The binder covers a largely hydrophobic patch on a STAS/SEC14 domain-containing protein from Gilvibacter. One target helix presents leucine, valine and phenylalanine side chains, a neighbouring helix adds proline and methionine, and lysines and arginines lie around them.

The target sequence is: MYFKESNYANQAIETLELPYATFYFLDNIIISEIAQGVTYSLEKAYPMIEMAKQIYGTDAEVGYISNRVHQYAVKPRDWMRFFKDNSCVKAVGLVSYTPVGLTNILFEKVFIPTSTKRFSSLDHAIAWTRSRIDPNPRLQQLIG

The starting minibinder, 63 residues long, is: DARRRRRRRALLRAVKIQLYAYFDGDDPDFRPSPEMRPRLWAKMRRAVRDEVDNDNDDDDDDQ

Backbone model:
Amino acid sequence: MYFKESNYANQAIETLELPYATFYFLDNIIISEIAQGVTYSLEKAYPMIEMAKQIYGTDAEVGYISNRVHQYAVKPRDWMRFFKDNSCVKAVGLVSYTPVGLTNILFEKVFIPTSTKRFSSLDHAIAWTRSRIDPNPRLQQLIG
Amino acid sequence: DARRRRRRRALLRAVKIQLYAYFDGDDPDFRPSPEMRPRLWAKMRRAVRDEVDNDNDDDDDDQ
């Protein structure tokens, strides 16, 4: 399920559209949808990281959700490099819709040092991730 | 609890294949030291265990 089709579509406070990915920014949650066949790297994550700093500040607890509606690749080293400088990410939701997606996610979890869970439902991933981080009361009021 | 063991074995095999491919692959920045390999294997076993324990035992293998 694409984020725009989810029960949370009206809660995005910002959207970043790039040729290789779309990122949705909710109340301290970032949802990524990477284009088919992209080799996703830390360098490709930099625009999202910079926008997250603008929206949430540098001290906020943030959740990250990878909504894998399309197949793409993340090298294990890029997961490890990401968390070296982005410890503010306290929960990772990995959403897969295929058996191959499941095994890719289990492999990638090996390299993710923070709380990580696999889902087959984007709505469940959002709910779980929200429960792992402190909500921002001002953003909650603005969203809804 | 044969359904859970069967699912765990299948997932372990699939993830192990990917981990071996990365150990032997063309990415020199990822070739872990001998000390890191047991830690990565332990993380793999934990990730698979957590998936099986969090999935409902209603997987369709019926034993």
């Amino acid at each position: 399920m694409y984020f725009k089709e989810s029960n949370y579509a009206n809660q995005a406070i910002e959207t970043l559209e790039l040729p290789y990915a779309t990122f949705y920014f909710l109340d301290n949650i970032i949802i990524s949808e990477i284009a088919q066949g992209v080799t996703y790297s830390l360098e490709k994550a930099y625009p999202m990281i910079e926008m997250a700093k603008q929206i949430y500040g540098t001290d906020a607890e943030v959740g990250y959700i990878s909504n894998r509606v399309h197949q793409y690749a993340v090298k294990p080293r890029d997961w490890m490099r990401f968390f070296k400088d982005n410890s503010c990410v306290k929960a990772v939701g990995l959403v897969s819709y295929t058996p191959v997606g499941l095994t890719n996610i289990l492999f990638e979890k090996v390299f993710i040092p923070t709380s990580t869970k696999r889902f087959s439902s984007l709505d469940h991933a959002i709910a779980w991730t929200r429960s792992r981080i402190d909500p921002n009361p001002r953003l909650q009021q603005l969203i809804g | 609890d044969a359904r859970r063991r069967r699912r765990r074995r299948a997932l372990l095999r699939a993830v192990k294949i990917q981990l071996y491919a990365y150990f032997d692959g063309d990415d020199p920045d990822f070739r872990p030291s001998p000390e890191m390999r047991p830690r990565l294997w332990a993380k793999m076993r934990r990730a698979v265990r957590d998936e099986v324990d969090n999935d409902n035992d209603d997987d369709d293998d019926d034993q």

The binder meets this surface with two helices and the loop between them. Each round makes substitutions in the parent sequence, the best design up to that point. All structures and outcomes here are computed predictions, and none has been tested at the bench.

## Round 1: A47I

A47I, in the binder's second helix, ranks higher than the starting design. Ala47 touches only the target's Lys109, whereas isoleucine also reaches Leu106 and Val110, so the larger side chain probably fills hydrophobic space that alanine leaves open. The binder also shifts, and its Lys43 gains a hydrogen bond to the target backbone at Ile112. Ile47 is carried forward.

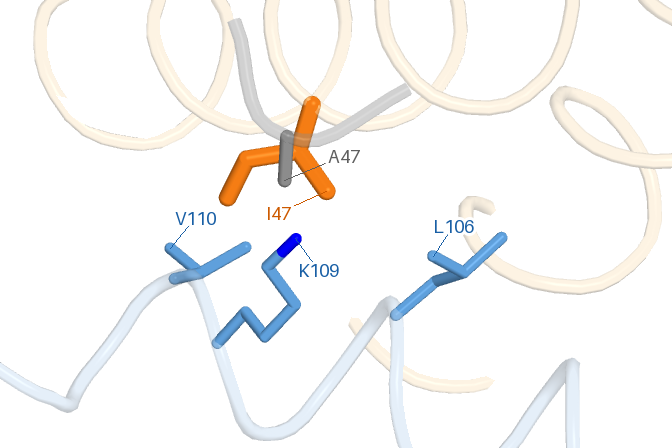
A47I is shown with target Leu106, Lys109 and Val110, with the old side chain gray, the new one orange and the target residues blue. Throughout, dashed lines are the polar contacts of just the one model drawn; the text follows the consensus of the predictions, so the two can differ.

## Round 2: D1S and Y22F

Together, D1S and Y22F give a better predicted binder, and both are kept. Position 1 makes no lasting target contact with either side chain. In the first helix, Tyr22 lies against target Pro76, Phe107 and Phe111, and phenylalanine keeps only Pro76 and Phe111. The binder resettles, adding contacts that include a hydrogen bond from its Lys43 to the target's Lys109 backbone. That repositioning may explain the gain, though neither substitution can be credited alone.

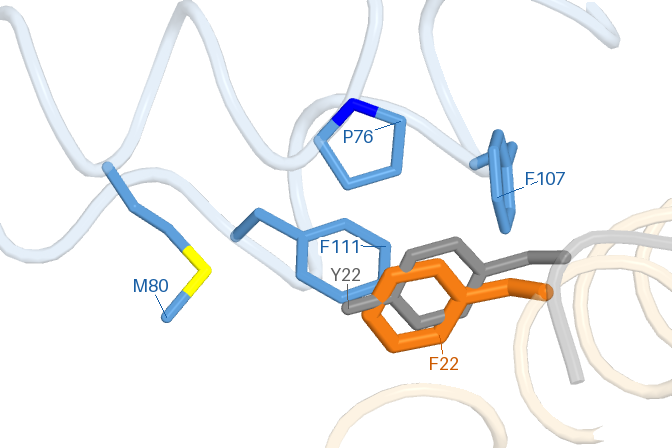
Y22F is shown among target Pro76, Met80, Phe107 and Phe111.

## Round 3: Q18K, L40Y and D59V

With Q18K, L40Y and D59V, the modelled interface improves. Gln18, in the first helix, touches only target Phe107, while lysine also lies along Thr103 and Asn104 and hydrogen-bonds to the latter. In the second helix, Tyr40 keeps leucine's contacts with target Val110 and Phe111 and extends to Met80. Position 59, in the tail, only grazes the target either way, making the other two likelier contributors. All three enter the parent sequence.

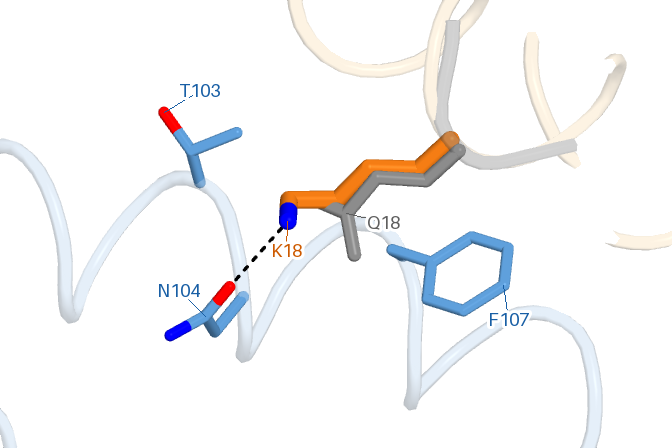
Q18K is shown beside target Thr103, Asn104 and Phe107.

## Round 4: K43M, E51F and V59L

The combination of K43M, E51F and V59L ranks far lower and is discarded. Methionine cannot make Lys43's hydrogen bonds to the target backbone at Lys109, Val110 and Ile112. Further along the second helix, Phe51 still rests on target Leu102 and Leu106 but forfeits glutamate's salt bridge to Arg118, which pairs with binder Asp55 instead. Position 59 stays peripheral. Losing two polar anchors at once is the probable cause.

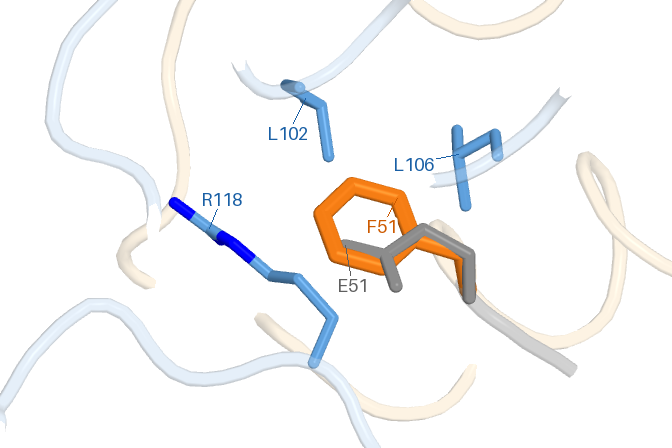
E51F is shown with target Leu102, Leu106 and Arg118.

## Round 5: D27M and Y40F

D27M with Y40F is disfavored by the calculation, so the parent sequence stands. In the binder's loop, Asp27 sits against target Arg77, whereas methionine only brushes Pro76 and Arg77. Phe40, lacking the hydroxyl, holds target Val110 and Phe111 but loses Met80. Either substitution could be responsible.

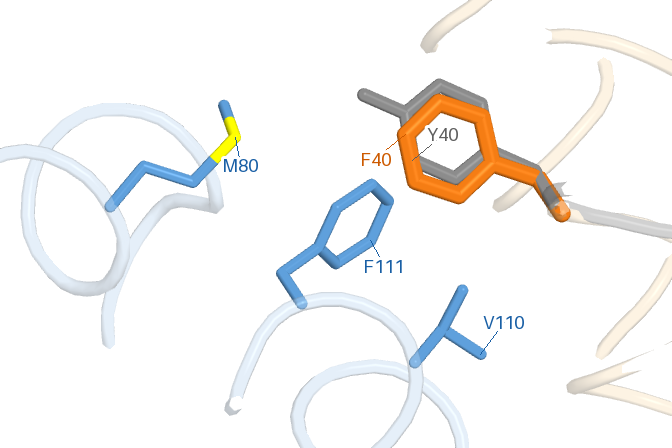
Y40F is shown against target Met80, Val110 and Phe111.

## Round 6: Y40L and E51L

Y40L and E51L make a poorer predicted binder and are not kept. Leu40 falls short of target Met80, and Leu51 retains the packing on target Leu102 and Leu106 without the salt bridge to Arg118. Binder Val15, Lys18 and Phe22 also lose some packing. As in round 4, the result suggests that hydrophobic contact at position 51 does not replace the charge.

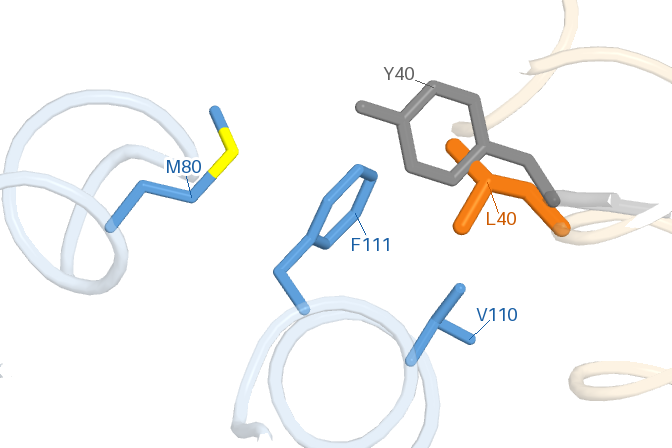
Y40L is shown with target Met80, Val110 and Phe111.

## Round 7: D27M and D61S

Pairing D27M with D61S is predicted to be deleterious, and both are dropped. Here Met27 does settle against target Lys75, Pro76 and Arg77, but binder Asp29 loses its salt bridge to Arg77. Position 61 has no stable contact before or after. This basic stretch of the target seems to prefer complementary charge to extra packing.

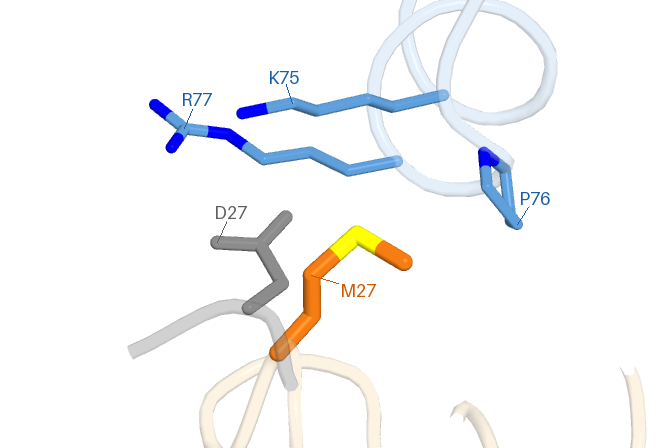
D27M is shown beside target Lys75, Pro76 and Arg77.

## Round 8: F22W and Y40V

F22W with Y40V is predicted to be neutral, leaving the parent sequence unchanged. Tryptophan meets the same target residues as phenylalanine: Pro76, Phe107 and Phe111. Val40 gives up target Met80 and Phe111, keeping only Val110. Either tyrosine's reach is dispensable or the larger ring at position 22 compensates.

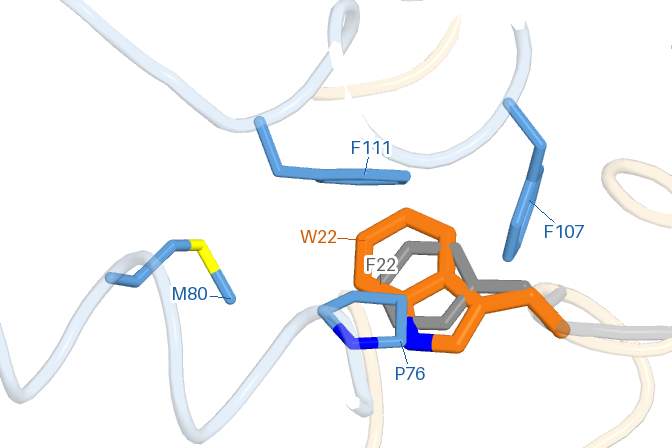
F22W is shown among target Pro76, Met80, Phe107 and Phe111.

## Round 9: D27M and F30Y

With the loop substitutions D27M and F30Y, the modelled interface deteriorates, and the pair is set aside. Met27 touches target Pro76 and Arg77 but offers the arginine no countercharge. Phe30 contacts target Arg77 and Met80, while tyrosine keeps only Arg77. Suspicion falls on D27M, which is shared with rounds 5 and 7, although none of these rounds isolates it.

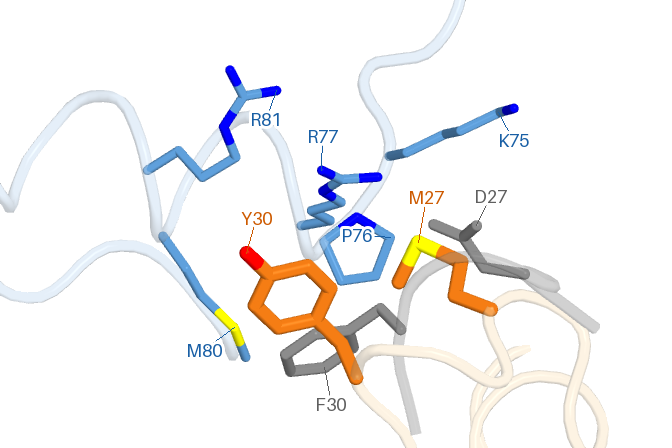
F30Y and D27M are shown with target Lys75, Pro76, Arg77, Met80 and Arg81.

## Round 10: F22L and F30Y

F22L with F30Y is favored by the calculation, and both join the parent sequence. Leu22 preserves the contacts with target Pro76, Phe107 and Phe111, so this site apparently needs no aromatic ring. Tyr30 now rests on target Met80 and leaves Arg77, while binder Tyr40 loses Met80. These contacts do not explain the gain.

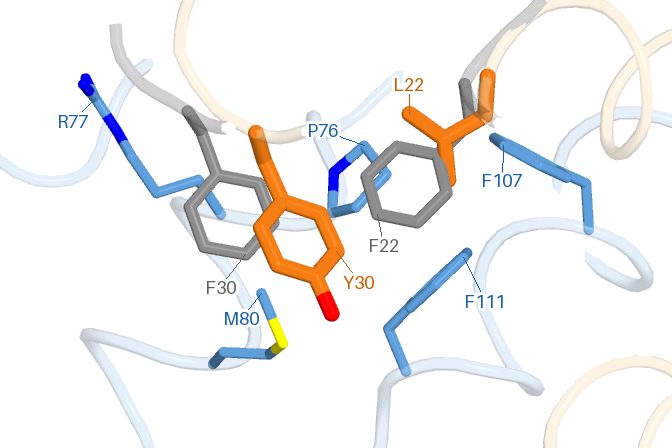
F22L and F30Y are shown with target Pro76, Arg77, Met80, Phe107 and Phe111.

## Round 11: K43R and N56G

K43R with N56G ranks about level with the parent sequence and is not adopted. Arginine keeps lysine's hydrogen bonds to the target backbone at Val110 and Ile112 and adds Lys109. Position 56, in the second helix, has no persistent target contact either way. Either long, positively charged donor appears to suit the carbonyls at the end of this target helix.

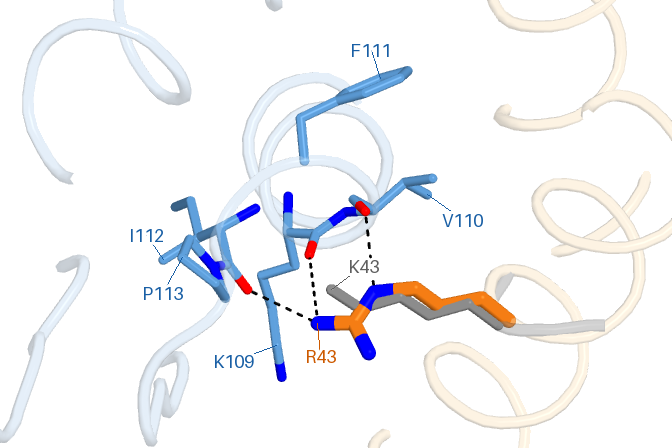
K43R is shown beside target residues Lys109 through Pro113.

## Round 12: L12W, L22F and M44A

L12W, L22F and M44A together are predicted to be neutral, and none is retained. Position 12, in the first helix, does not engage the target, and position 44, in the second, only skims target Val110 with either side chain. Phe22 has the same partners as leucine. Binder Tyr40 regains target Met80 while binder Val15 loses target Phe107, changes that may offset each other.

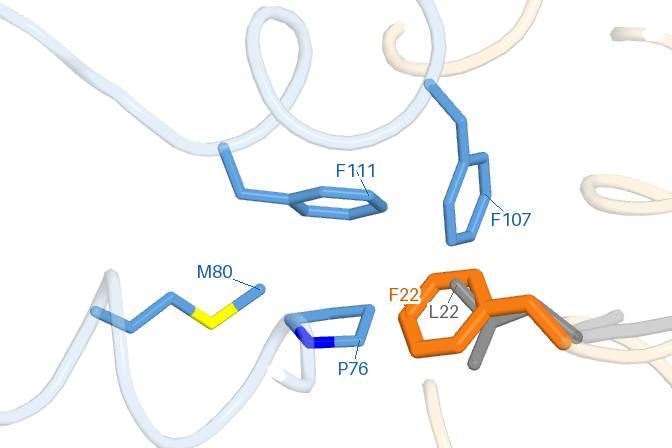
L22F is shown among target Pro76, Met80, Phe107 and Phe111.

## Round 13: D27M

On its own, D27M ranks lower and is discarded. Asp27 now only grazes target Lys75 and Pro76, and methionine makes no lasting contact, so direct packing explains little. The aspartate may contribute through longer-range attraction to target Lys75 and Arg77, or by shaping the binder's loop.

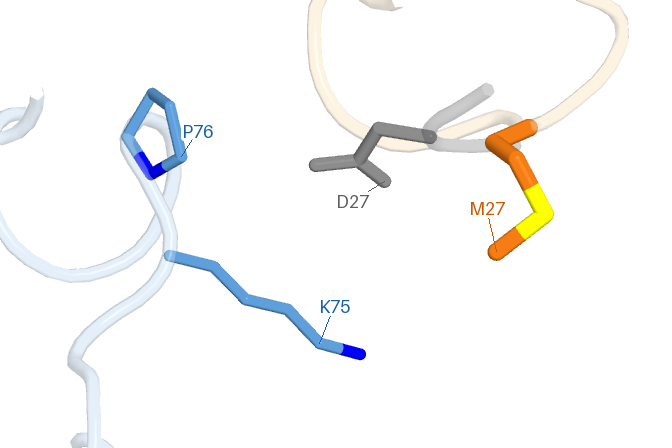
D27M is shown near target Lys75 and Pro76.

## Round 14: K18E

K18E yields a poorer predicted binder, so Lys18 stays. Glutamate still touches target Phe107 but loses the contacts with Thr103 and Asn104, including the hydrogen bond. Lysine probably fits because its long aliphatic stem can lie along the target helix while its amine donates to the asparagine. Glutamate is shorter and cannot act as that donor.

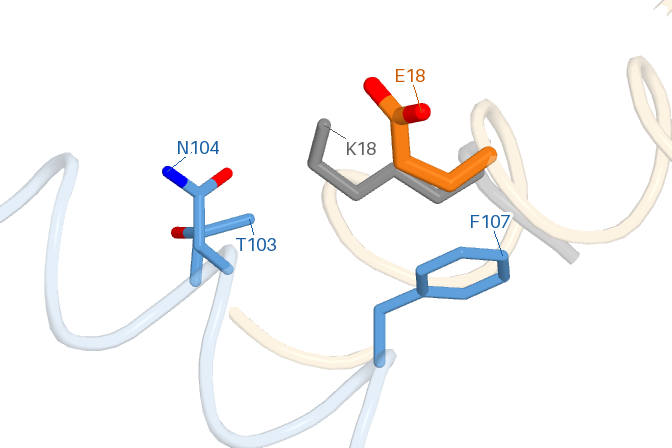
K18E is shown with target Thr103, Asn104 and Phe107.

## Round 15: D27M and M36L

D27M combined with M36L is strongly disfavored by the calculation, and neither is kept. Met27 again loses aspartate's light contact with target Lys75 and Pro76. Position 36, in the second helix, has no stable target contact as either residue. The drop exceeds that of D27M alone, which hints at an effect of M36L within the binder, but the contacts do not account for it.

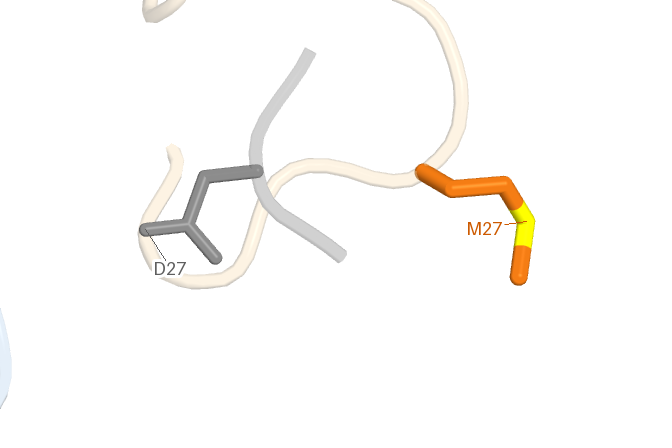
D27M is shown with the old binder laid onto the new pose and no target residue close enough to draw.

## Round 16: K18E and D29R

The two charge reversals K18E and D29R rank far lower and are dropped. Glu18 again keeps only target Phe107. In the loop, Arg29 puts a positive charge close to target Arg77, which aspartate touches lightly, and binder Tyr30 trades target Met80 for Lys75. Repulsion between the arginines plausibly explains why the pair fares worse than K18E alone.

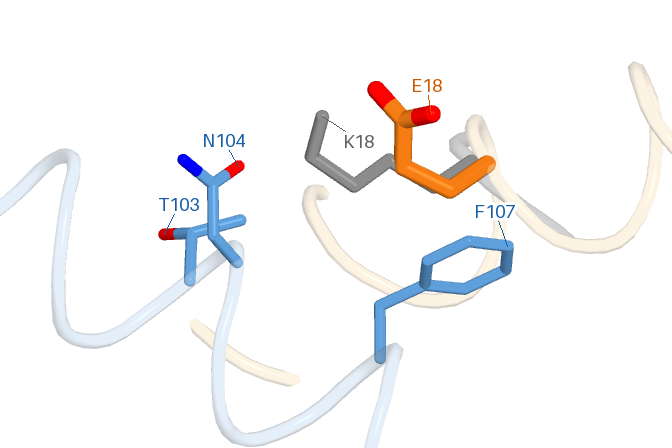
K18E is shown beside target Thr103, Asn104 and Phe107.

## The resulting design

The best design comes from round 10 and ranks far higher than the start, with a confidently predicted interface. It carries D1S, Q18K, Y22L, F30Y, L40Y, A47I and D59V.

Its sequence is: SARRRRRRRALLRAVKIKLYALFDGDDPDYRPSPEMRPRYWAKMRRIVRDEVDNDNDDVDDDQ

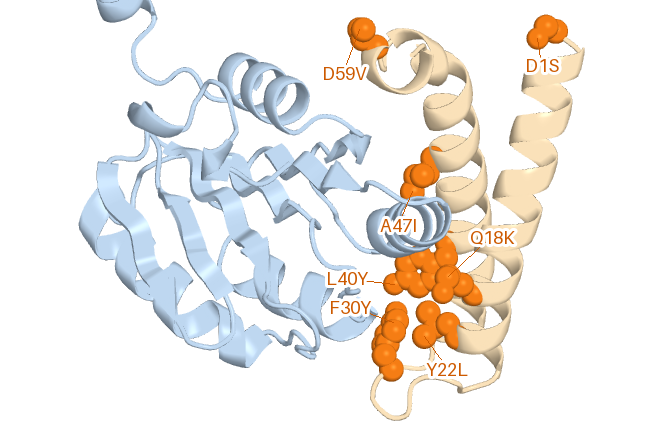
The whole final complex is shown with the target pale blue, the binder pale orange and the side chains that differ from the start as orange spheres.

## What this target wants

The predictions favor a hydrophobic face against the target helix that runs from Leu102 to Phe111. Binder Leu11, Val15, Leu19 and Leu22 supply it from the first helix, and Tyr40 and Ile47 from the second, while Tyr30 covers target Met80. Isoleucine is preferred to alanine at position 47. Positions 22 and 40 appear to accept hydrophobic side chains of several sizes, though they change only alongside other substitutions.

Around that face, the calculation favors polar anchors on the binder: lysine at 18 for target Asn104, lysine or arginine at 43 for the target backbone at Val110 and Ile112, and glutamate at 51 for target Arg118. It also favors an acidic loop, with binder Asp27 and Asp29 near target Lys75 and Arg77, even where direct contact is slight. The substitutions it argues against are methionine at 27, charge reversal at 18 or 29 and, on the evidence of combined changes, leucine at 36 and hydrophobic replacements at 43 and 51.